# Reading a nanobody's interface with Immunity protein 50

Our target is Immunity protein 50 of a polymorphic toxin system from Flavobacteriaceae, possibly a single domain of it: MQKSSSSLYRIRKTSWGIWVQISASVENSNQGDKISNNLFFEYKANTTHLTDVEIELLKEGLTWVSSIIEMKINTPTKITLNKIELNHCDYQVEGMFYGIAFWASEHFGFDLPEYQFNYDRKKNKYMFPDLDDKLKKLFTTLYMRSEQFSFK

Our starting binder is a nanobody: QVQLQESGGGLVQPGGSLRLSCAASGFISSGYPMSWVRQAPGEGREWVSAIIWYIDKTYYADSVKGRFTIARDNVKNTLYLLMDSLKSDDTAVYYCARVYQFGRGGAEYDIWGQGTQVTVSS

Predicted complex (target, then binder):
Amino acid sequence: MQKSSSSLYRIRKTSWGIWVQISASVENSNQGDKISNNLFFEYKANTTHLTDVEIELLKEGLTWVSSIIEMKINTPTKITLNKIELNHCDYQVEGMFYGIAFWASEHFGFDLPEYQFNYDRKKNKYMFPDLDDKLKKLFTTLYMRSEQFSFK
Amino acid sequence: QVQLQESGGGLVQPGGSLRLSCAASGFISSGYPMSWVRQAPGEGREWVSAIIWYIDKTYYADSVKGRFTIARDNVKNTLYLLMDSLKSDDTAVYYCARVYQFGRGGAEYDIWGQGTQVTVSS
Repeated sequence: MQKSSSSLYRIRKTSWGIWVQISASVENSNQGDKISNNLFFEYKANTTHLTDVEIELLKEGLTWVSSIIEMKINTPTKITLNKIELNHCDYQVEGMFYGIAFWASEHFGFDLPEYQFNYDRKKNKYMFPDLDDKLKKLFTTLYMRSEQFSFK
Repeated sequence: QVQLQESGGGLVQPGGSLRLSCAASGFISSGYPMSWVRQAPGEGREWVSAIIWYIDKTYYADSVKGRFTIARDNVKNTLYLLMDSLKSDDTAVYYCARVYQFGRGGAEYDIWGQGTQVTVSS
């Protein structure tokens, strides 16, 4: 039986925040991208345009909580992302990671594991130390010298 | 639907300053690497500056380093180029562009603005 739900992930401690609303559905299936032994993920491009980094952060967010989800399912299970609602005034890509994990926590009925974040005033940005290396690896910063932007 | 629109160009004397703006619509530009690129009359395109906001990295061509600053206002989904100490060699049409991917030859751009003219003339 397919079951759908929506969850709003929100941080707002200043005039800047993170606001990500995720709508997704669950069904018995082994199709899509494999997250863990019995957990699979599908993003349908016709619902919301997302970058490759954003899609990978969604998958990594599910991976982060996958062992907990696995305790609540007993058959191959696919999560299909149906819709993401974003607010241009309140968005950072880390909201993809924590937003889908929060959706899963509400849908499957568990508390999110603890994680840290803080607000950096100089950058006007929420910092998530646990994701910092992952983001840098996703964009291999050591290979993005100024020469890589030049025309040949 | 996905668009970039530059503004803020004009005529300025050598040593002057300008601020260029690039308003993005149809996508959240802070999620992509973004560049400023310029083209002088009769010349090829020349990369000027880039930002990868979510990893806190900015990049500048040697010809503009120390004079130009790339910045963002994420609330307005807008990219800026602050140009100081302008020289006649800076005369060009300035474009903002979205990086689609990085290949072996470097950044590949998929969305370009229409451009804004900067003229530095005594």

Let's get our bearings, numbering each chain sequentially rather than by an antibody scheme. The binder's CDR1 loop lies against target residues T51, L86, H88 and Y91. CDR2 meets the target's hydrophobic V93, L135 and F139, along with its lysines K123 and K125. CDR3 and part of the framework gather around a target loop carrying F149 and F151.

We compare each variant with the best design up to that point, the current lead. All the structures and binding effects are computed, and would need experiments to confirm them.

## G to A at position 31

In CDR1, G31 only grazes the target's T51 and V93. For this binder, alanine is predicted to help binding greatly, and the variant becomes the current lead.

A31 keeps those light contacts and also brushes target E54 and Y91, while binder Y54 settles against target V53. The methyl group may fill a small gap, and alanine probably steadies a loop that glycine leaves flexible.

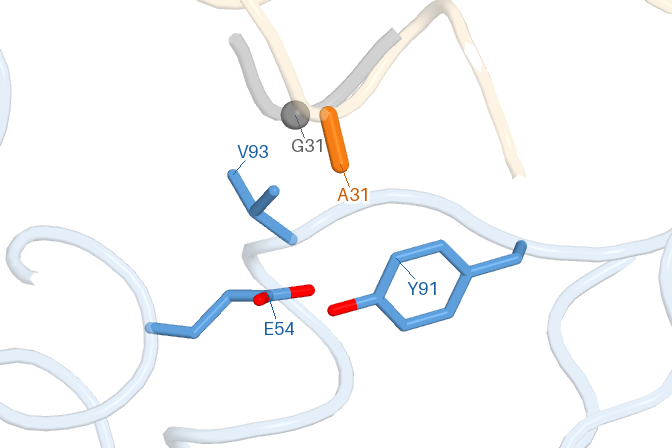
G to A at position 31, with the old residue in gray, the new in orange, and target E54, Y91 and V93 in blue. Dashes in these pictures mark polar contacts in a single prediction; only those that persist from model to model count as bonds in the text.

## G to R at position 103

G103, in CDR3, has no lasting contact with the target. With arginine, predicted engagement improves over the current lead, so we carry it forward.

R103 finds no steady partner either, but the pose shifts. Target F151 trades binder V37 and R45 for A50 and Y59, and the backbone of binder V75 hydrogen bonds to target H88. The benefit may be indirect, through the shape of the loop.

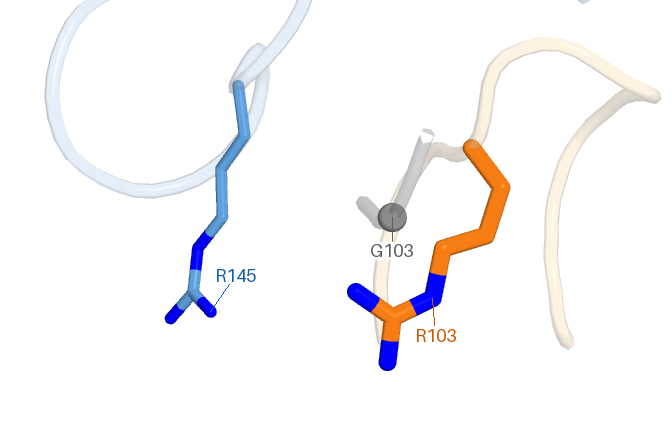
G to R at position 103 near target R145, with the old binder laid onto the new pose.

## P to S at position 33 and I to W at position 55

P33 in CDR1 skims target F139, and I55 in CDR2 rests on target L135, K136 and F139. Relative to the current lead, this pair makes the modelled interaction much weaker, and we leave it behind.

No reliable pose emerges. Tryptophan may be too bulky against that helix, or serine may loosen a loop that proline braces; this step cannot separate the two.

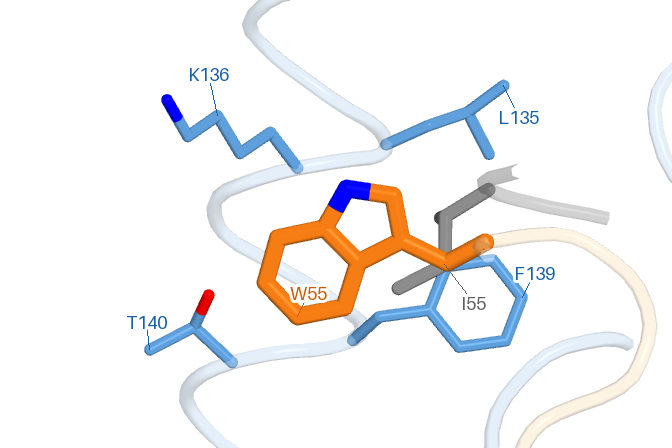
I to W at position 55, with target L135, K136, F139 and T140.

## Y to D at position 54

The binder's Y54, in CDR2, lies against target V93, L135 and F139. For aspartate, predicted binding is far lower, so tyrosine stays.

The binder can no longer be placed with confidence. A likely reason is the cost of stripping water from a charged group among hydrophobic side chains.

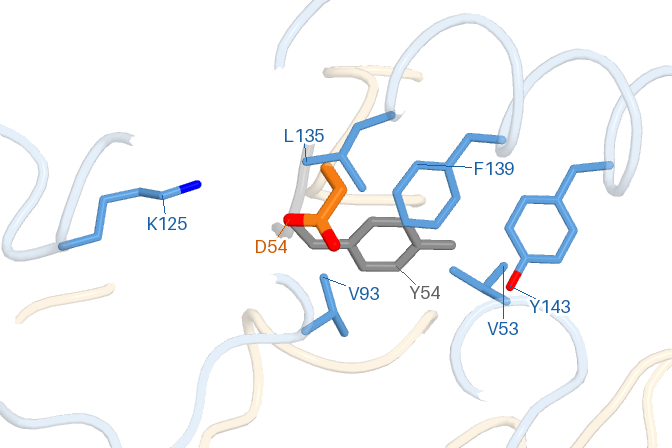
Y to D at position 54, with target residues including V93, L135 and F139.

## D to T at position 56

D56, also in CDR2, leans on target K123 and forms salt bridges with both K123 and K125. Against the current lead, threonine comes out weaker in the prediction and is dropped.

T56 still touches K123 and hydrogen bonds to K125, but the salt bridges are gone. A neutral hydroxyl seems a poorer partner for these lysines than a negative charge.

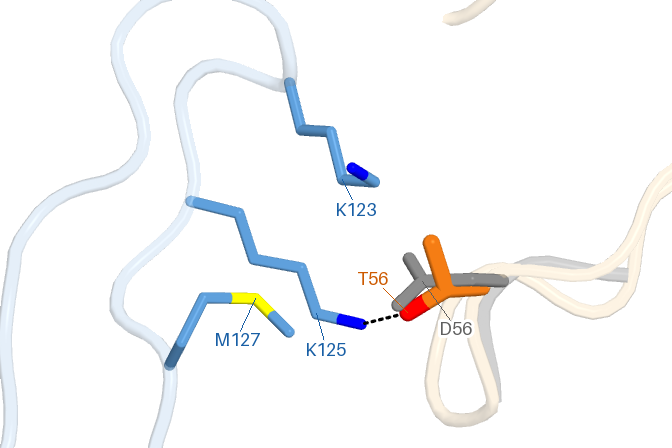
D to T at position 56, with target K123, K125 and M127.

## I to L at position 28 and Y to W at position 54

I28 in CDR1 nestles against target L86, H88 and Y91, while binder Y54 meets target V93, L135 and F139. Together, the replacements are predicted to hinder binding severely, and neither is kept.

L28 has the same partners, and W54 adds target V53 and Y143. Elsewhere, though, binder A107 loses its backbone hydrogen bond with target S150 and its contact with F151. The larger ring may disturb the wider fit, but we cannot clear leucine of blame.

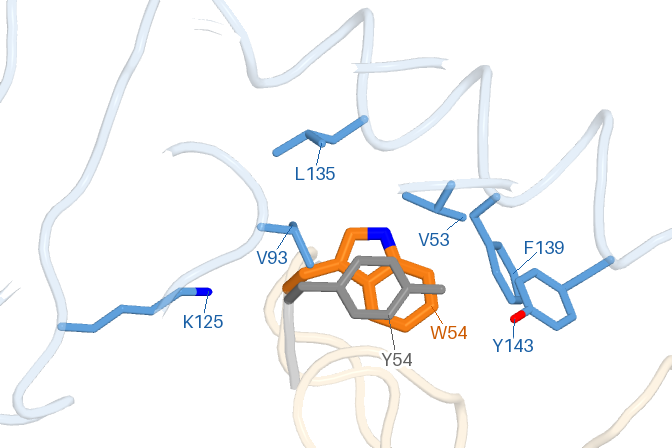
Y to W at position 54, with target residues including V53, V93, F139 and Y143.

## F to I at position 102

F102, in CDR3, sits among the target's aromatic F139, Y143, F149 and F151. Isoleucine sharply reduces computed engagement, so the current lead stands.

I102 reaches only target Q148 and F149, and target F151 moves back toward binder V37 and R45. A shorter, branched side chain probably cannot span this cluster as a flat ring does.

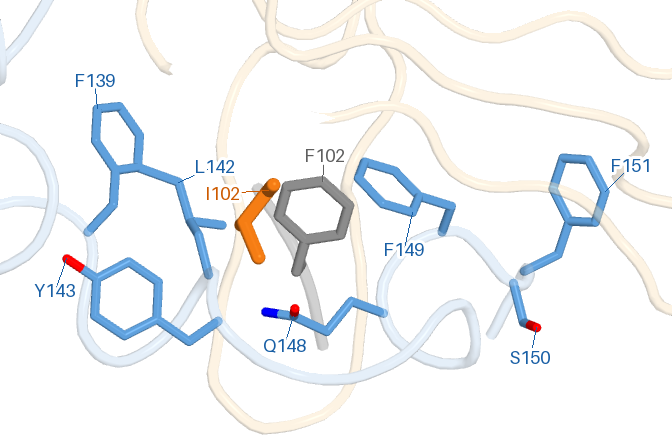
F to I at position 102, with target residues including F139, Y143, F149 and F151.

## S to M at position 30 and I to L at position 52

S30 in CDR1 just reaches target Y91, and I52 in CDR2 presses on target F139. These replacements make the predicted interaction far weaker than the current lead's, and we discard them.

There is no trustworthy pose to inspect. Leucine's different branching or methionine's length could each spoil the fit.

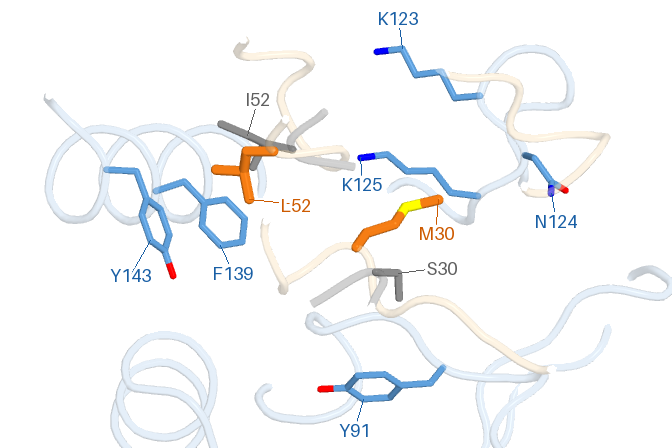
S to M at position 30 and I to L at position 52, with target residues including Y91, K125 and F139.

## S to V at position 30

Now S30, with its light touch on target Y91, changes alone. For valine, predicted binding holds steady, and the current lead keeps serine.

V30 brushes Y91 just as lightly, although binder V75 loses its hydrogen bond to target H88. Position 30 looks peripheral, but tolerating valine tells us little about the longer methionine.

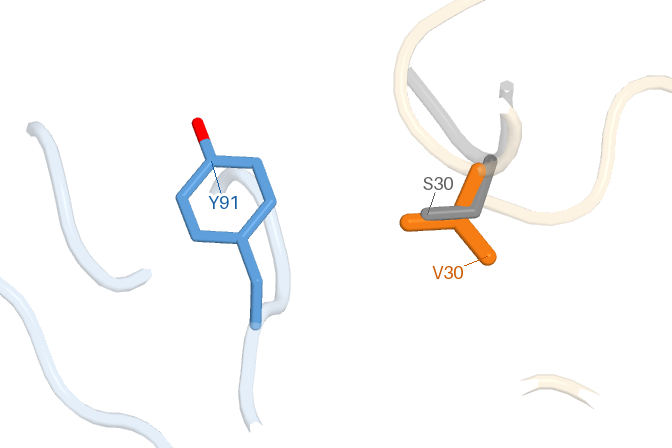
S to V at position 30, with target Y91.

## W to I at position 53

The binder's W53, in CDR2, lies along target Q92 and K125, and its backbone hydrogen bonds to K125. Set against the current lead, isoleucine is predicted to bind far more weakly, so tryptophan remains.

The pose becomes uncertain. The broad indole ring plausibly gives those long target side chains a surface that isoleucine cannot supply.

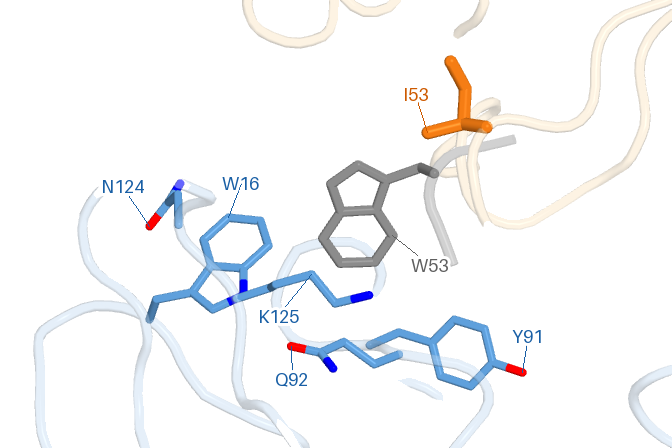
W to I at position 53, with target residues including W16, Q92 and K125.

## P to M at position 33 and I to F at position 52

Both binder residues face target F139, P33 glancingly and I52 more closely. For this binder, the pair is expected to hinder binding badly, and we set it aside.

Again no dependable pose results. Two larger side chains may crowd the same spot, though neither is tested alone.

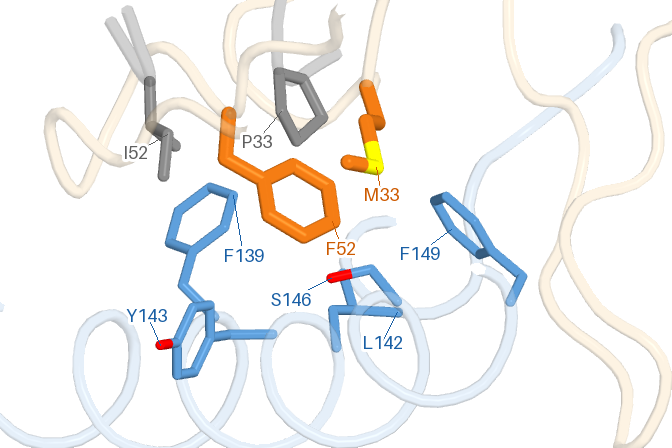
P to M at position 33 and I to F at position 52, with target residues including F139, L142 and Y143.

## Y to R at position 100 and A to I at position 107

In CDR3, Y100 grazes target Y143, while A107 touches target F151 and shares a backbone hydrogen bond with S150. Predicted engagement improves, and both replacements join the current lead.

R100 still only grazes Y143, and I107 now rests on target F149. Binder Q101 gains a hydrogen bond to the backbone of target L142, and binder F102 pairs backbone to backbone with Y143. The loop seems better seated, but neither replacement can take sole credit.

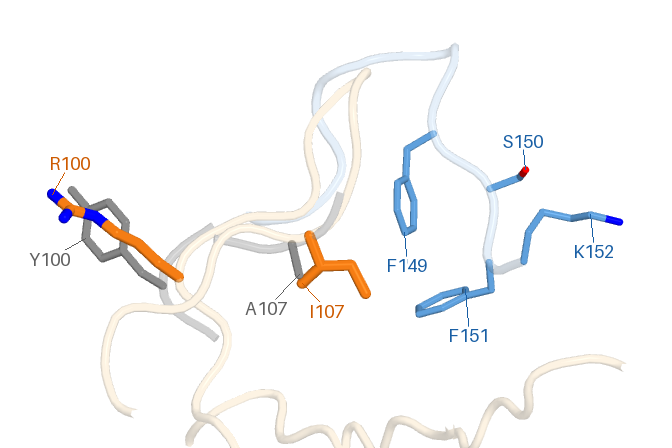
Y to R at position 100 and A to I at position 107, with target F149, S150, F151 and K152.

## Y to S at position 54

In the current lead, binder Y54 contacts target V53 and V93. Serine makes the modelled interaction neither stronger nor weaker, and we stay with tyrosine.

S54 touches target F139, and its backbone hydrogen bonds to target K125. So the ring looks dispensable in this background, which suggests that aspartate's trouble is charge more than size.

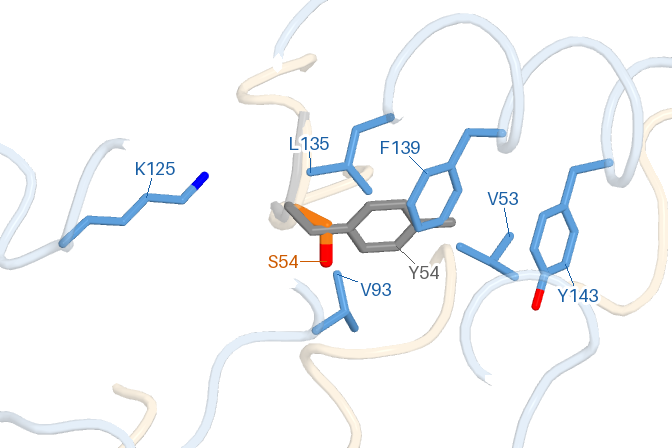
Y to S at position 54, with target residues including V53, V93, K125 and F139.

## Y to T at position 32

Y32, in CDR1, rests on target T51. For threonine, computed binding is much lower, and the current lead is unchanged.

T32 hardly reaches T51, and the pose shifts. Binder I28 loses target L86, H88 and Y91, while binder F27 moves onto L86 and Y91. The tyrosine may hold all of CDR1 in register.

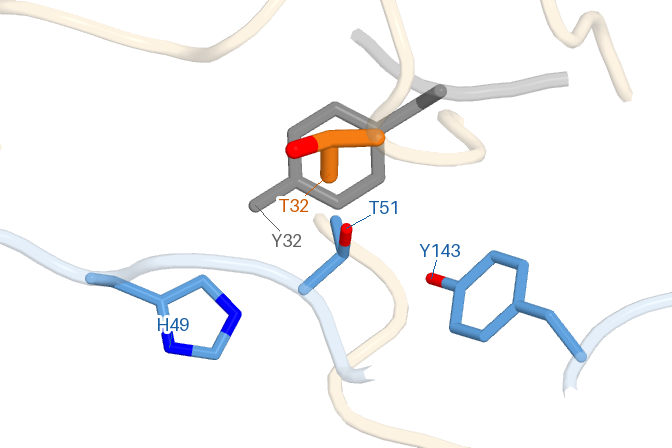
Y to T at position 32, with target H49, T51 and Y143.

## R to F at position 100 and R to P at position 103

These CDR3 arginines make only faint contact, R100 with target Y143 and R103 with target F149. Beside the current lead, the variant's predicted binding is far weaker, so both arginines stay.

F100 still skims Y143 and P103 skims target S146, but binder Q101 loses its hold on target L142 and Y143. Proline may distort the loop, or the lost positive charges may matter.

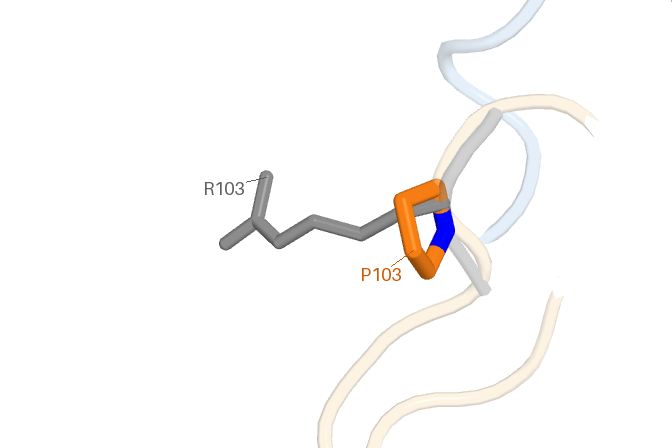
R to P at position 103, with no target residue near enough to draw.

## A to V at position 31

Back in CDR1, A31 lightly touches target T51, E54, Y91 and V93. Valine is predicted to hinder binding, and we keep alanine.

V31 presses on V93, and binder Y54 finds new contacts, but binder I28 loses target L86 and binder F102 loses target F139. With alanine ahead of both glycine and valine, the space seems to suit a single methyl group.

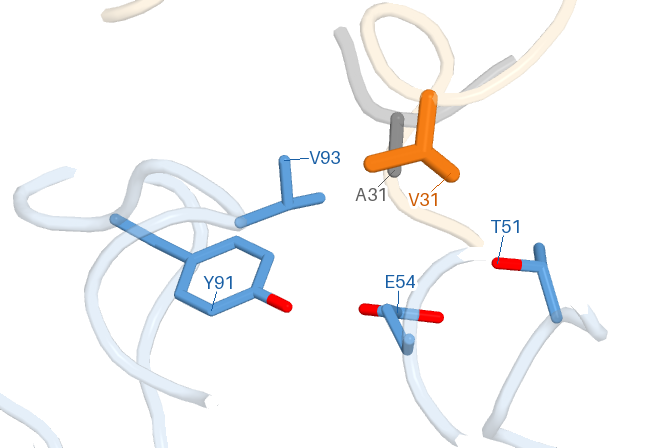
A to V at position 31, with target T51, E54, Y91 and V93.

## Q to F at position 101

Q101, in CDR3, hydrogen bonds to the backbone of target L142 and lies against Y143. With phenylalanine, predicted engagement is comparable to the current lead's, and glutamine stays.

F101 rests on target R145 instead, and binder F102 gains a backbone hydrogen bond with that residue. The new contacts may simply offset the old.

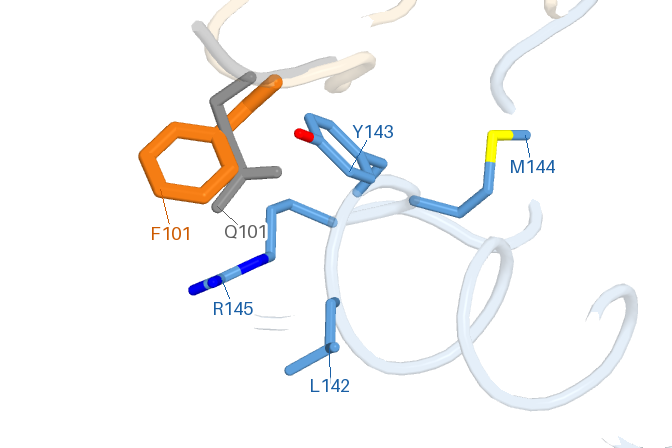
Q to F at position 101, with target L142, Y143, M144 and R145.

## What this target asks of a binder

The best design of the series is this one: QVQLQESGGGLVQPGGSLRLSCAASGFISSAYPMSWVRQAPGEGREWVSAIIWYIDKTYYADSVKGRFTIARDNVKNTLYLLMDSLKSDDTAVYYCARVRQFRRGGIEYDIWGQGTQVTVSS

It carries G to A at position 31, Y to R at position 100, G to R at position 103 and A to I at position 107. It is predicted to bind far better than the start, with a confidently modelled interface.

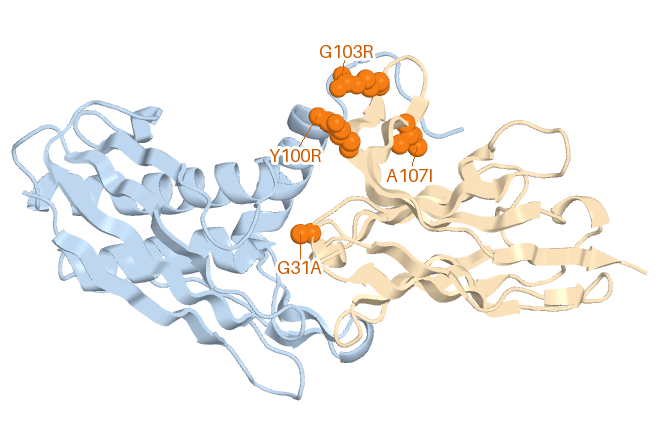
The final complex, with the target in pale blue, the binder in pale orange, and side chains that differ from the start as orange spheres.

The predictions favor aromatic side chains at three binder positions: F102 in the target's cluster of F139, Y143, F149 and F151, W53 along target Q92 and K125, and Y32 on target T51. They also favor a negative charge at binder position 56, facing target K123 and K125, and a small alanine at position 31.

Around these, binder isoleucines 28, 52, 55 and 107 supply hydrophobic contact, though they, like P33 and R100, are tested only in paired replacements. Arginine is favored over glycine at position 103, for reasons its own contacts don't explain. Positions 30, 54 and 101 allow some freedom, accepting valine, serine and phenylalanine respectively.

As for what to avoid, the predictions argue against trimming those three aromatic residues, neutralizing position 56, putting aspartate at 54, or going larger than alanine at 31. More tentatively, they warn against added bulk facing target F139 and against proline at binder position 103.